Engineer: A lysine sits amid glutamates on a strand of the target, elongation factor P from the Patescibacteria group. What changes make a minibinder suit that site?

The target, possibly a single domain, is: MLSYSELKKGAIITINDQPYEIVEAQNTFKGRGHSYLQMKLKNLINGTVISKTAQPRDSFEEGEIEKQEATFIYNNKGKYVFSEKENPAKRFELEGSLIGDASKFLKAGETVTTVIFKDKIINIIVPIKVNLKVTEVPPGVKGDRAQSGNKSVTIETGVKINVPLFIKEGDIIEINTESGEYVRRINE

The starting binder is: DPLVERVLAMNDEQLRAFVERLARNQEAAYAALRRLRAARERSPRGRRAYRRFQRAYFDYKAEQ

The two are predicted to dock like this:
Amino acid sequence: MLSYSELKKGAIITINDQPYEIVEAQNTFKGRGHSYLQMKLKNLINGTVISKTAQPRDSFEEGEIEKQEATFIYNNKGKYVFSEKENPAKRFELEGSLIGDASKFLKAGETVTTVIFKDKIINIIVPIKVNLKVTEVPPGVKGDRAQSGNKSVTIETGVKINVPLFIKEGDIIEINTESGEYVRRINE
Amino acid sequence: DPLVERVLAMNDEQLRAFVERLARNQEAAYAALRRLRAARERSPRGRRAYRRFQRAYFDYKAEQ
């Protein structure tokens, strides 16, 4: 059980058998023993955010999240297959829509974090930064007019991403998987 | 298990530093995770140590 004083950003609670992470918590004083905590809670299974208030006498069941690691094996028509690192013979699937846009940056062999609630895998977390190889660049048209110096290239996962003009086929680039944006070139 | 007792003896700041040091060597970090996960099955203290270490480790990884 988490007490009122333990309800802080990053804490995980269970409501109606579902795990929520506290992503915002604001204490509001009303004077003379009237104090309220206004929270925003992210459902860790489906990603929705709800608002909830707590009073000092409230307590909440702690959300017990276990994390493990898995290896991404392949994507077949939006179904992403993983192997558990602790038990490589065990595989599981998740829909790309559940994982989100970050799934587009997974390559075979990538290690991901598995999120487990009540002994069930409910999702995975893609690393926030990944290194991926550029496999296609547009034909050698160089426009240096008013353009900011970006071009669209294809990376080894098949996705197109905007990168600086100096990026060439075969380069390895670091990508932020949450923003989908180029960060830097690796080992120029 | 000495690793269980070590984890439980650390405050949050010490545990974070320990986790950061282990994360520099992925094989060592996985060995620690496996050892603490096994200890989880053997005792309540093992379970608490595993939860503390796992949370700290994956919080650190998420920030990188």
């Amino acid at each position: 059980m988490l007490s009122y004083s333990e309800l802080k950003k990053g804490a995980i609670i269970t409501i109606n058998d579902q795990p929520y992470e506290i992503v915002e918590a604001q204490n509001t004083f009303k004077g003379r023993g009237h104090s309220y905590l206004q929270m925003k809670l992210k459902n860790l299974i489906n990603g929705t955010v709800i608002s909830k208030t707590a009073q000092p006498r409230d307590s909440f069941e702690e959300g017990e999240i276990e994390k493990q690691e898995a290896t991404f094996i392949y994507n077949n028509k939006g179904k992403y297959v993983f192997s558990e690192k602790e038990n490589p013979a065990k595989r599981f699937e998740l829909e790309g829509s559940l994982i989100g846009d970050a799934s587009k940056f997974l390559k075979a062999g990538e290690t991901v974090t598995t999120v487990i609630f009540k002994d069930k895998i409910i999702n995975i977390i893609v690393p926030i930064k990944v290194n991926l190889k550029v496999t296609e660049v547009p034909p050698g048209v160089k426009g240096d007019r008013a353009q900011s110096g970006n071009k669209s290239v294809t990376i080894e996962t098949g996705v197109k991403i905007n990168v600086p003009l100096f990026i060439k086929e075969g380069d390895i680039i670091e990508i932020n998987t949450e923003s989908g944006e180029y960060v830097r070139r690796i080992n120029e | 298990d000495p690793l269980v007792e070590r984890v439980l003896a650390m405050n949050d700041e010490q545990l974070r530093a320990f986790v950061e040091r282990l994360a520099r060597n992925q094989e060592a970090a996985y060995a620690a995770l496996r050892r603490l996960r096994a200890a989880r099955e053997r005792s309540p203290r093992g379970r608490r140590a595993y939860r503390r270490f796992q949370r700290a480790y994956f919080d650190y990884k998420a920030e990188q």

Analyst: Every structure and outcome here is a computed prediction, not a measurement. Each mutant is compared with the current lead, initially the starting binder.

Engineer: What does Arg37Gln do, in the binder's third helix?

Analyst: Computed binding goes down. Neither the starting binder nor the mutant has a reliable placement on the target, so contacts cannot explain why.

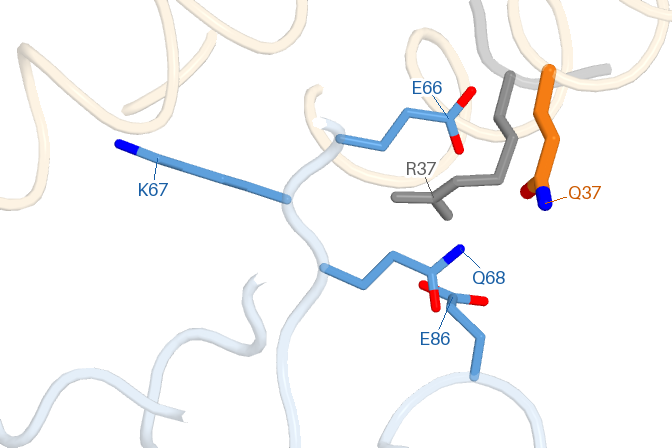
Arg37Gln near target Glu66, Lys67, Gln68 and Glu86, with the old side chain gray, the new one orange and target residues blue. The close-ups each come from a single predicted structure, whose polar contacts are dashed; the text counts only contacts that most of the models share.

Engineer: And Arg55Asn, in the fourth helix?

Analyst: It is expected to help, and this mutant becomes the current lead. The binder now has a credible placement, although Asn55 makes no consistent target contact. Removing a long, charged side chain may let the helix settle, but that is an inference.

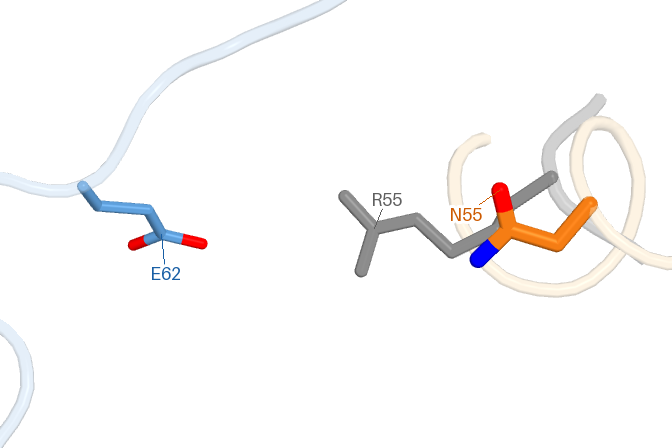
Arg55Asn with target Glu62.

Engineer: What about Arg37Asp?

Analyst: That is predicted to destabilize the complex greatly. In the current lead, Arg37 forms salt bridges with target Glu66 and Glu86; with aspartate, the binder's placement becomes uncertain. A negative charge would repel both glutamates, and since neutral glutamine also fares poorly, the positive charge probably matters.

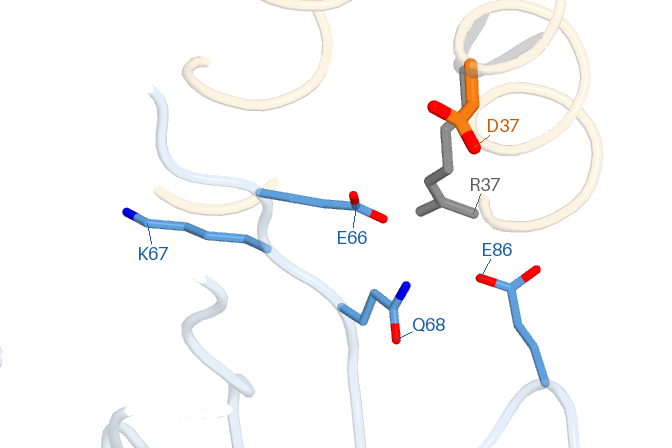
Arg37Asp laid onto the earlier design's pose, with target Glu66, Lys67, Gln68 and Glu86.

Engineer: How does Arg47His fare, in the fourth helix?

Analyst: Computed binding stays about level, so the current lead stands. Arg47's salt bridge with target Glu64 becomes a hydrogen bond from histidine. Elsewhere, binder Tyr50 gains a hydrogen bond to target Glu66, while binder Arg37 loses its bridge to Glu86. These shifts may offset each other.

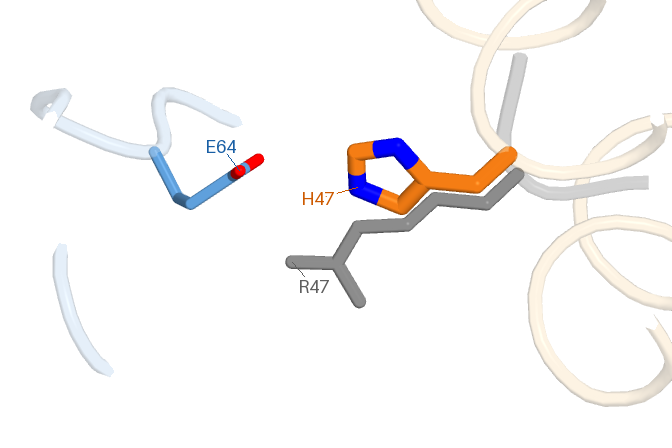
Arg47His with target Glu64.

Engineer: What happens with Lys61Ser, near that helix's end?

Analyst: The change is expected to hurt. Lys61 forms a salt bridge with target Glu69, and serine has neither the reach nor the charge to replace it. The mutant has no dependable position on the target.

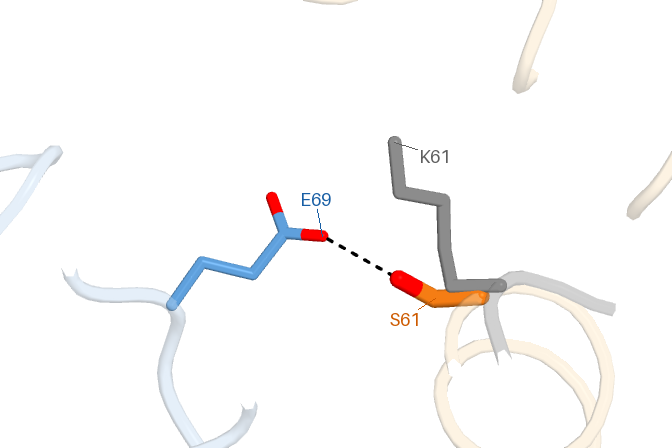
Lys61Ser with target Glu69.

Engineer: And Phe58Glu, about a turn earlier?

Analyst: Computed binding goes down sharply. The Phe58 ring rests against target Lys67, Gln68, Glu69 and Thr113, whereas the mutant cannot be placed reliably. Glutamate removes a broad nonpolar surface and brings a negative charge toward Glu69, and either could contribute.

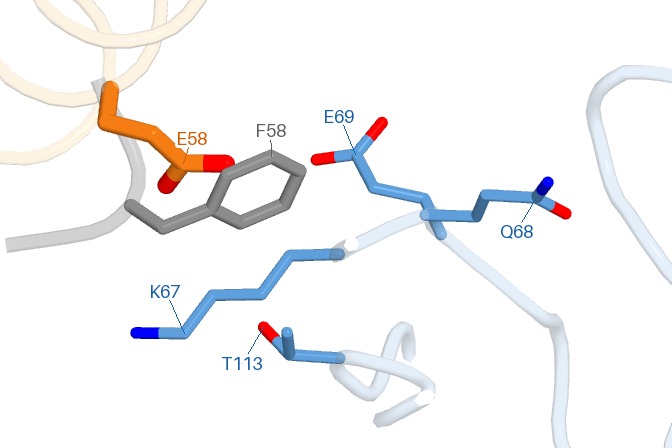
Phe58Glu with target Lys67, Gln68, Glu69 and Thr113.

Engineer: In the third helix, what does Tyr30Leu do?

Analyst: It is predicted to destabilize the complex. Tyr30 hydrogen-bonds to target Glu69 and lies against that residue, Lys85 and Glu86. Leucine is hydrophobic but lacks the ring and hydroxyl, and the binding arrangement becomes uncertain.

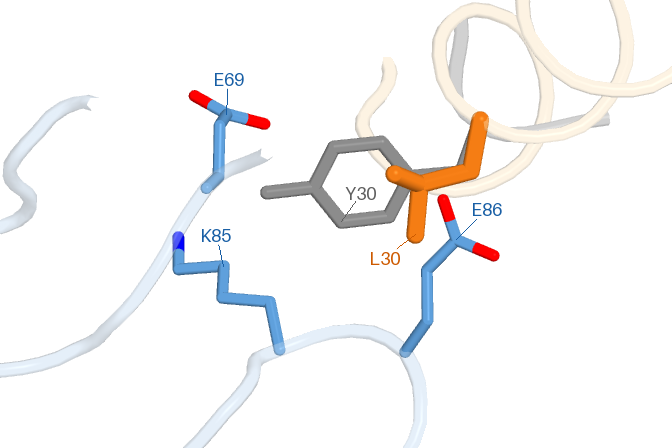
Tyr30Leu with target Glu69, Lys85 and Glu86.

Engineer: And Tyr30Asp?

Analyst: Computed binding goes down here too, again without a trustworthy placement. Aspartate is short and ordinarily cannot donate a hydrogen bond to target Glu69. Both substitutions suggest that tyrosine's combination of reach, ring and hydroxyl suits this spot.

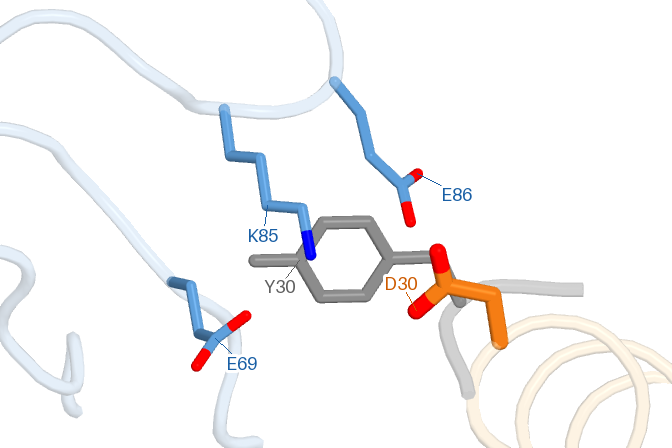
Tyr30Asp with target Glu69, Lys85 and Glu86.

Engineer: What about Glu63Met, at the binder's tail?

Analyst: The predicted effect is essentially neutral, and the change is not kept. Both side chains only graze target Ile128, probably too lightly for methionine's hydrophobicity to matter.

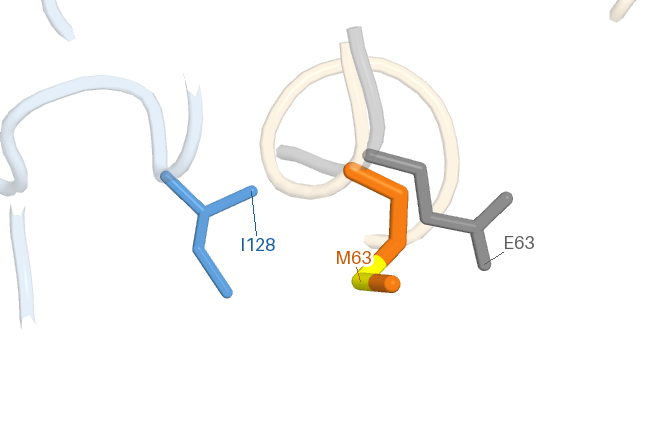
Glu63Met with target Ile128.

Engineer: And Phe18Tyr, in the second helix?

Analyst: Computed binding hardly moves, so Phe18 stays. Neither ring makes a lasting target contact, which leaves the added hydroxyl without a partner across the interface.

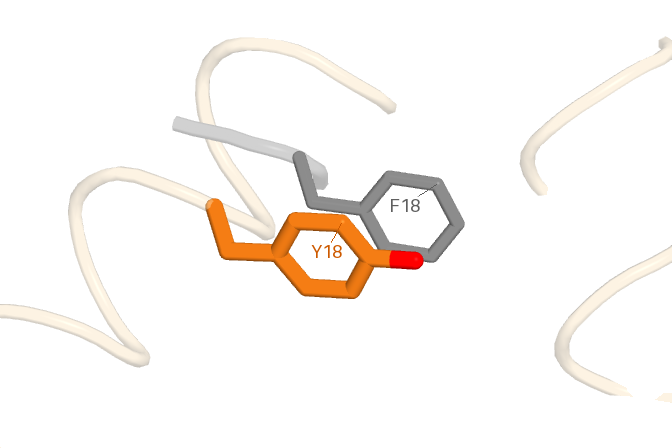
Phe18Tyr, with no target residue close enough to be drawn.

Engineer: How does Arg51Phe fare, in the fourth helix?

Analyst: It is predicted to stabilize the complex, and it joins Asn55 in the current lead. Arg51 forms salt bridges with target Glu62 and Glu64, while phenylalanine lies against Glu64 and Glu66. Binder Tyr50 also gains a hydrogen bond and close contact with Glu66. Glutamates have nonpolar stems, and covering them may be worth more here than exposed charge pairs.

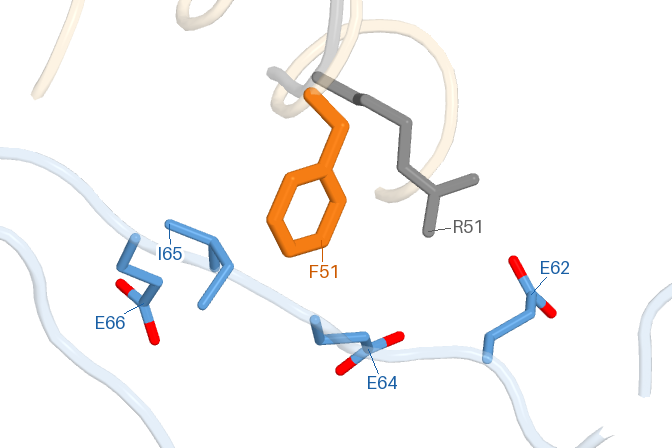
Arg51Phe with target Glu62, Glu64, Ile65 and Glu66.

Engineer: What does Gln54Asn do, a turn further along?

Analyst: Computed binding goes up substantially, making this mutant the current lead. Gln54 hydrogen-bonds to the backbone of target Ile65 and Lys67. Asparagine keeps the Lys67 bond and the contacts with Glu66 and Lys67. Binder Asn55 now bonds to the Ile65 backbone and touches Lys67, and binder Phe51 reaches Ile65.

The shorter side chain seems to let the fourth helix fit the strand more snugly. That apparently outweighs losses along the third helix: Gln26's hydrogen bond to target Lys85, Tyr30's packing against Glu69 and Arg34's salt bridge with Glu86.

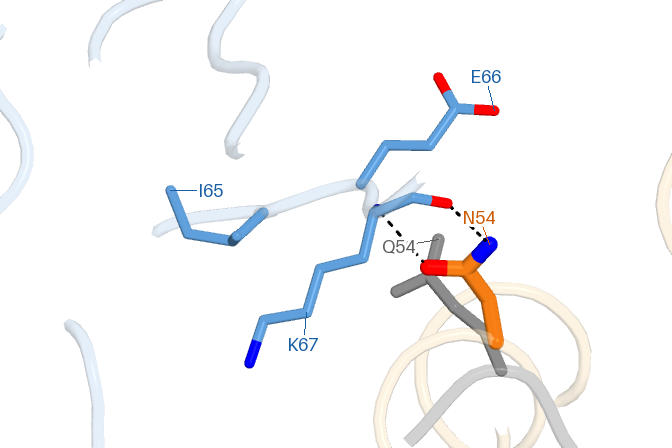
Gln54Asn with target Ile65, Glu66 and Lys67.

Engineer: And Asn54Arg?

Analyst: That is expected to hurt badly. Arginine touches target Lys67 and bonds to the Ile65 backbone, but gives up the Lys67 backbone bond and the Glu66 contact. The third-helix contacts return, while binder Phe51 loses Ile65 and Glu66, and binder Arg47 no longer nestles against Glu64. Asparagine beats both longer residues, which suggests that space is limited here.

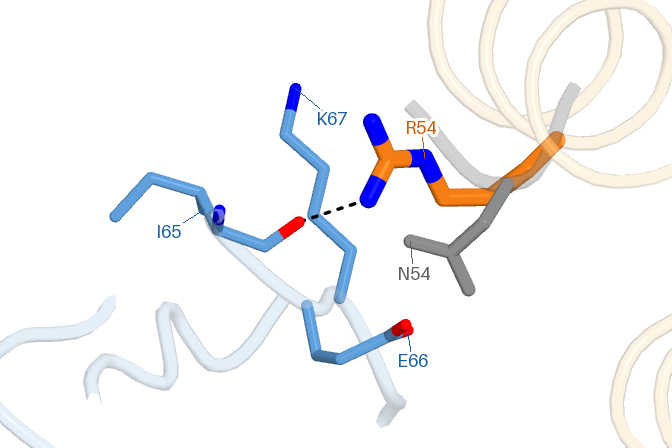
Asn54Arg with target Ile65, Glu66 and Lys67.

Engineer: What happens with Arg40Ser, in the third helix?

Analyst: Computed binding goes down. Arg40 forms a salt bridge with target Glu66, while serine makes no regular target contact. Binder Asn55 also loses touch with target Lys67, so the bridge may help hold the neighboring helix in position.

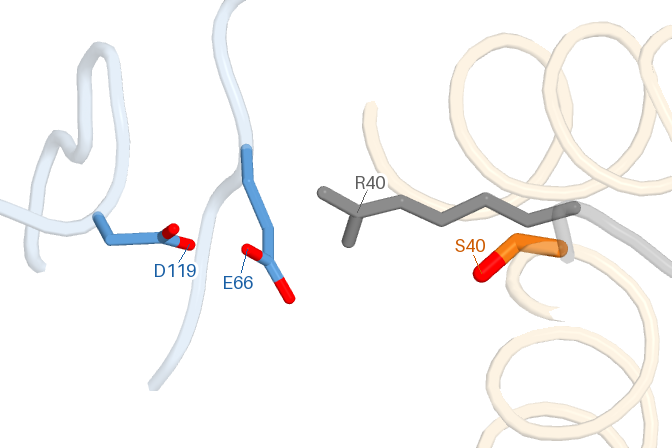
Arg40Ser with target Glu66 and Asp119.

Engineer: And Phe58Arg?

Analyst: It is predicted to destabilize the complex severely. Phenylalanine covers target Lys67, Gln68 and Glu69. Arginine still touches Lys67, hydrogen-bonds to Gln68 and forms a salt bridge with Glu69. Binder Tyr50 and Asn55 gain hydrogen bonds to Gln68 and the Lys67 backbone, respectively.

However, binder Lys61 loses its Glu69 bridge, Asn54 its packing against Lys67, and Ala62 its backbone hydrogen bond with target Ile128. Either charge at position 58 fares much worse, so the flat, nonpolar ring is probably what fits.

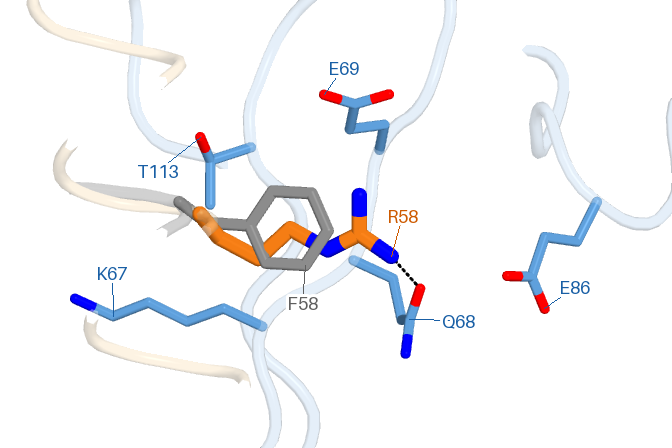
Phe58Arg with target Lys67, Gln68, Glu69, Glu86 and Thr113.

Engineer: Which design comes out best overall?

Analyst: The one carrying Arg55Asn, Arg51Phe and Gln54Asn. Its computed binding is far above the starting binder's, and its interface is predicted with confidence.

Its sequence is: DPLVERVLAMNDEQLRAFVERLARNQEAAYAALRRLRAARERSPRGRRAYFRFNNAYFDYKAEQ

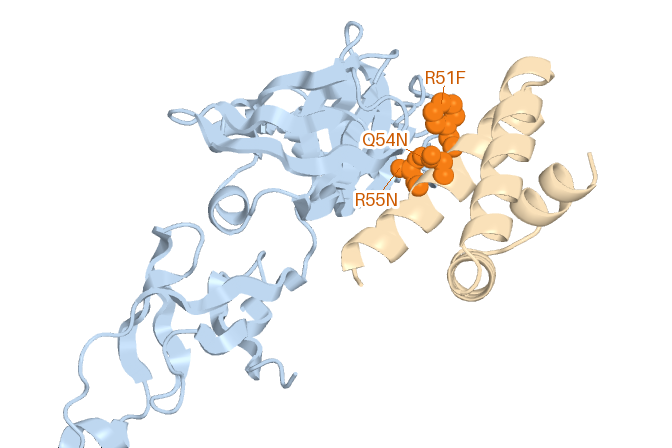
The whole final complex, with the target pale blue, the binder pale orange and side chains that differ from the start as orange spheres.

Engineer: So what does this target want from a binder?

Analyst: The predictions favor a helix lying along target Glu64 to Glu69, with aromatic rings at binder positions 51 and 58 and short amides at 54 and 55 bonding to the target backbone. Around that core, they favor positive side chains, with Arg37 pairing with target Glu86, Arg40 with Glu66 and Lys61 with Glu69, plus Tyr30 as a hydrogen-bond donor to Glu69.

In the final model, binder Tyr50 also bonds to target Glu66, and binder Asp59 pairs with the central Lys67, though neither is varied. Positions 18, 47 and 63 tolerate the one substitution tried at each.

The predictions argue against a long side chain at 54, either charge at 58, replacing Tyr30 with leucine or aspartate, and removing the positive charge at 37, 40 or 61. Although the site is acidic, arginine is disfavored at 51, 54, 55 and 58, where close fit appears to matter more than charge.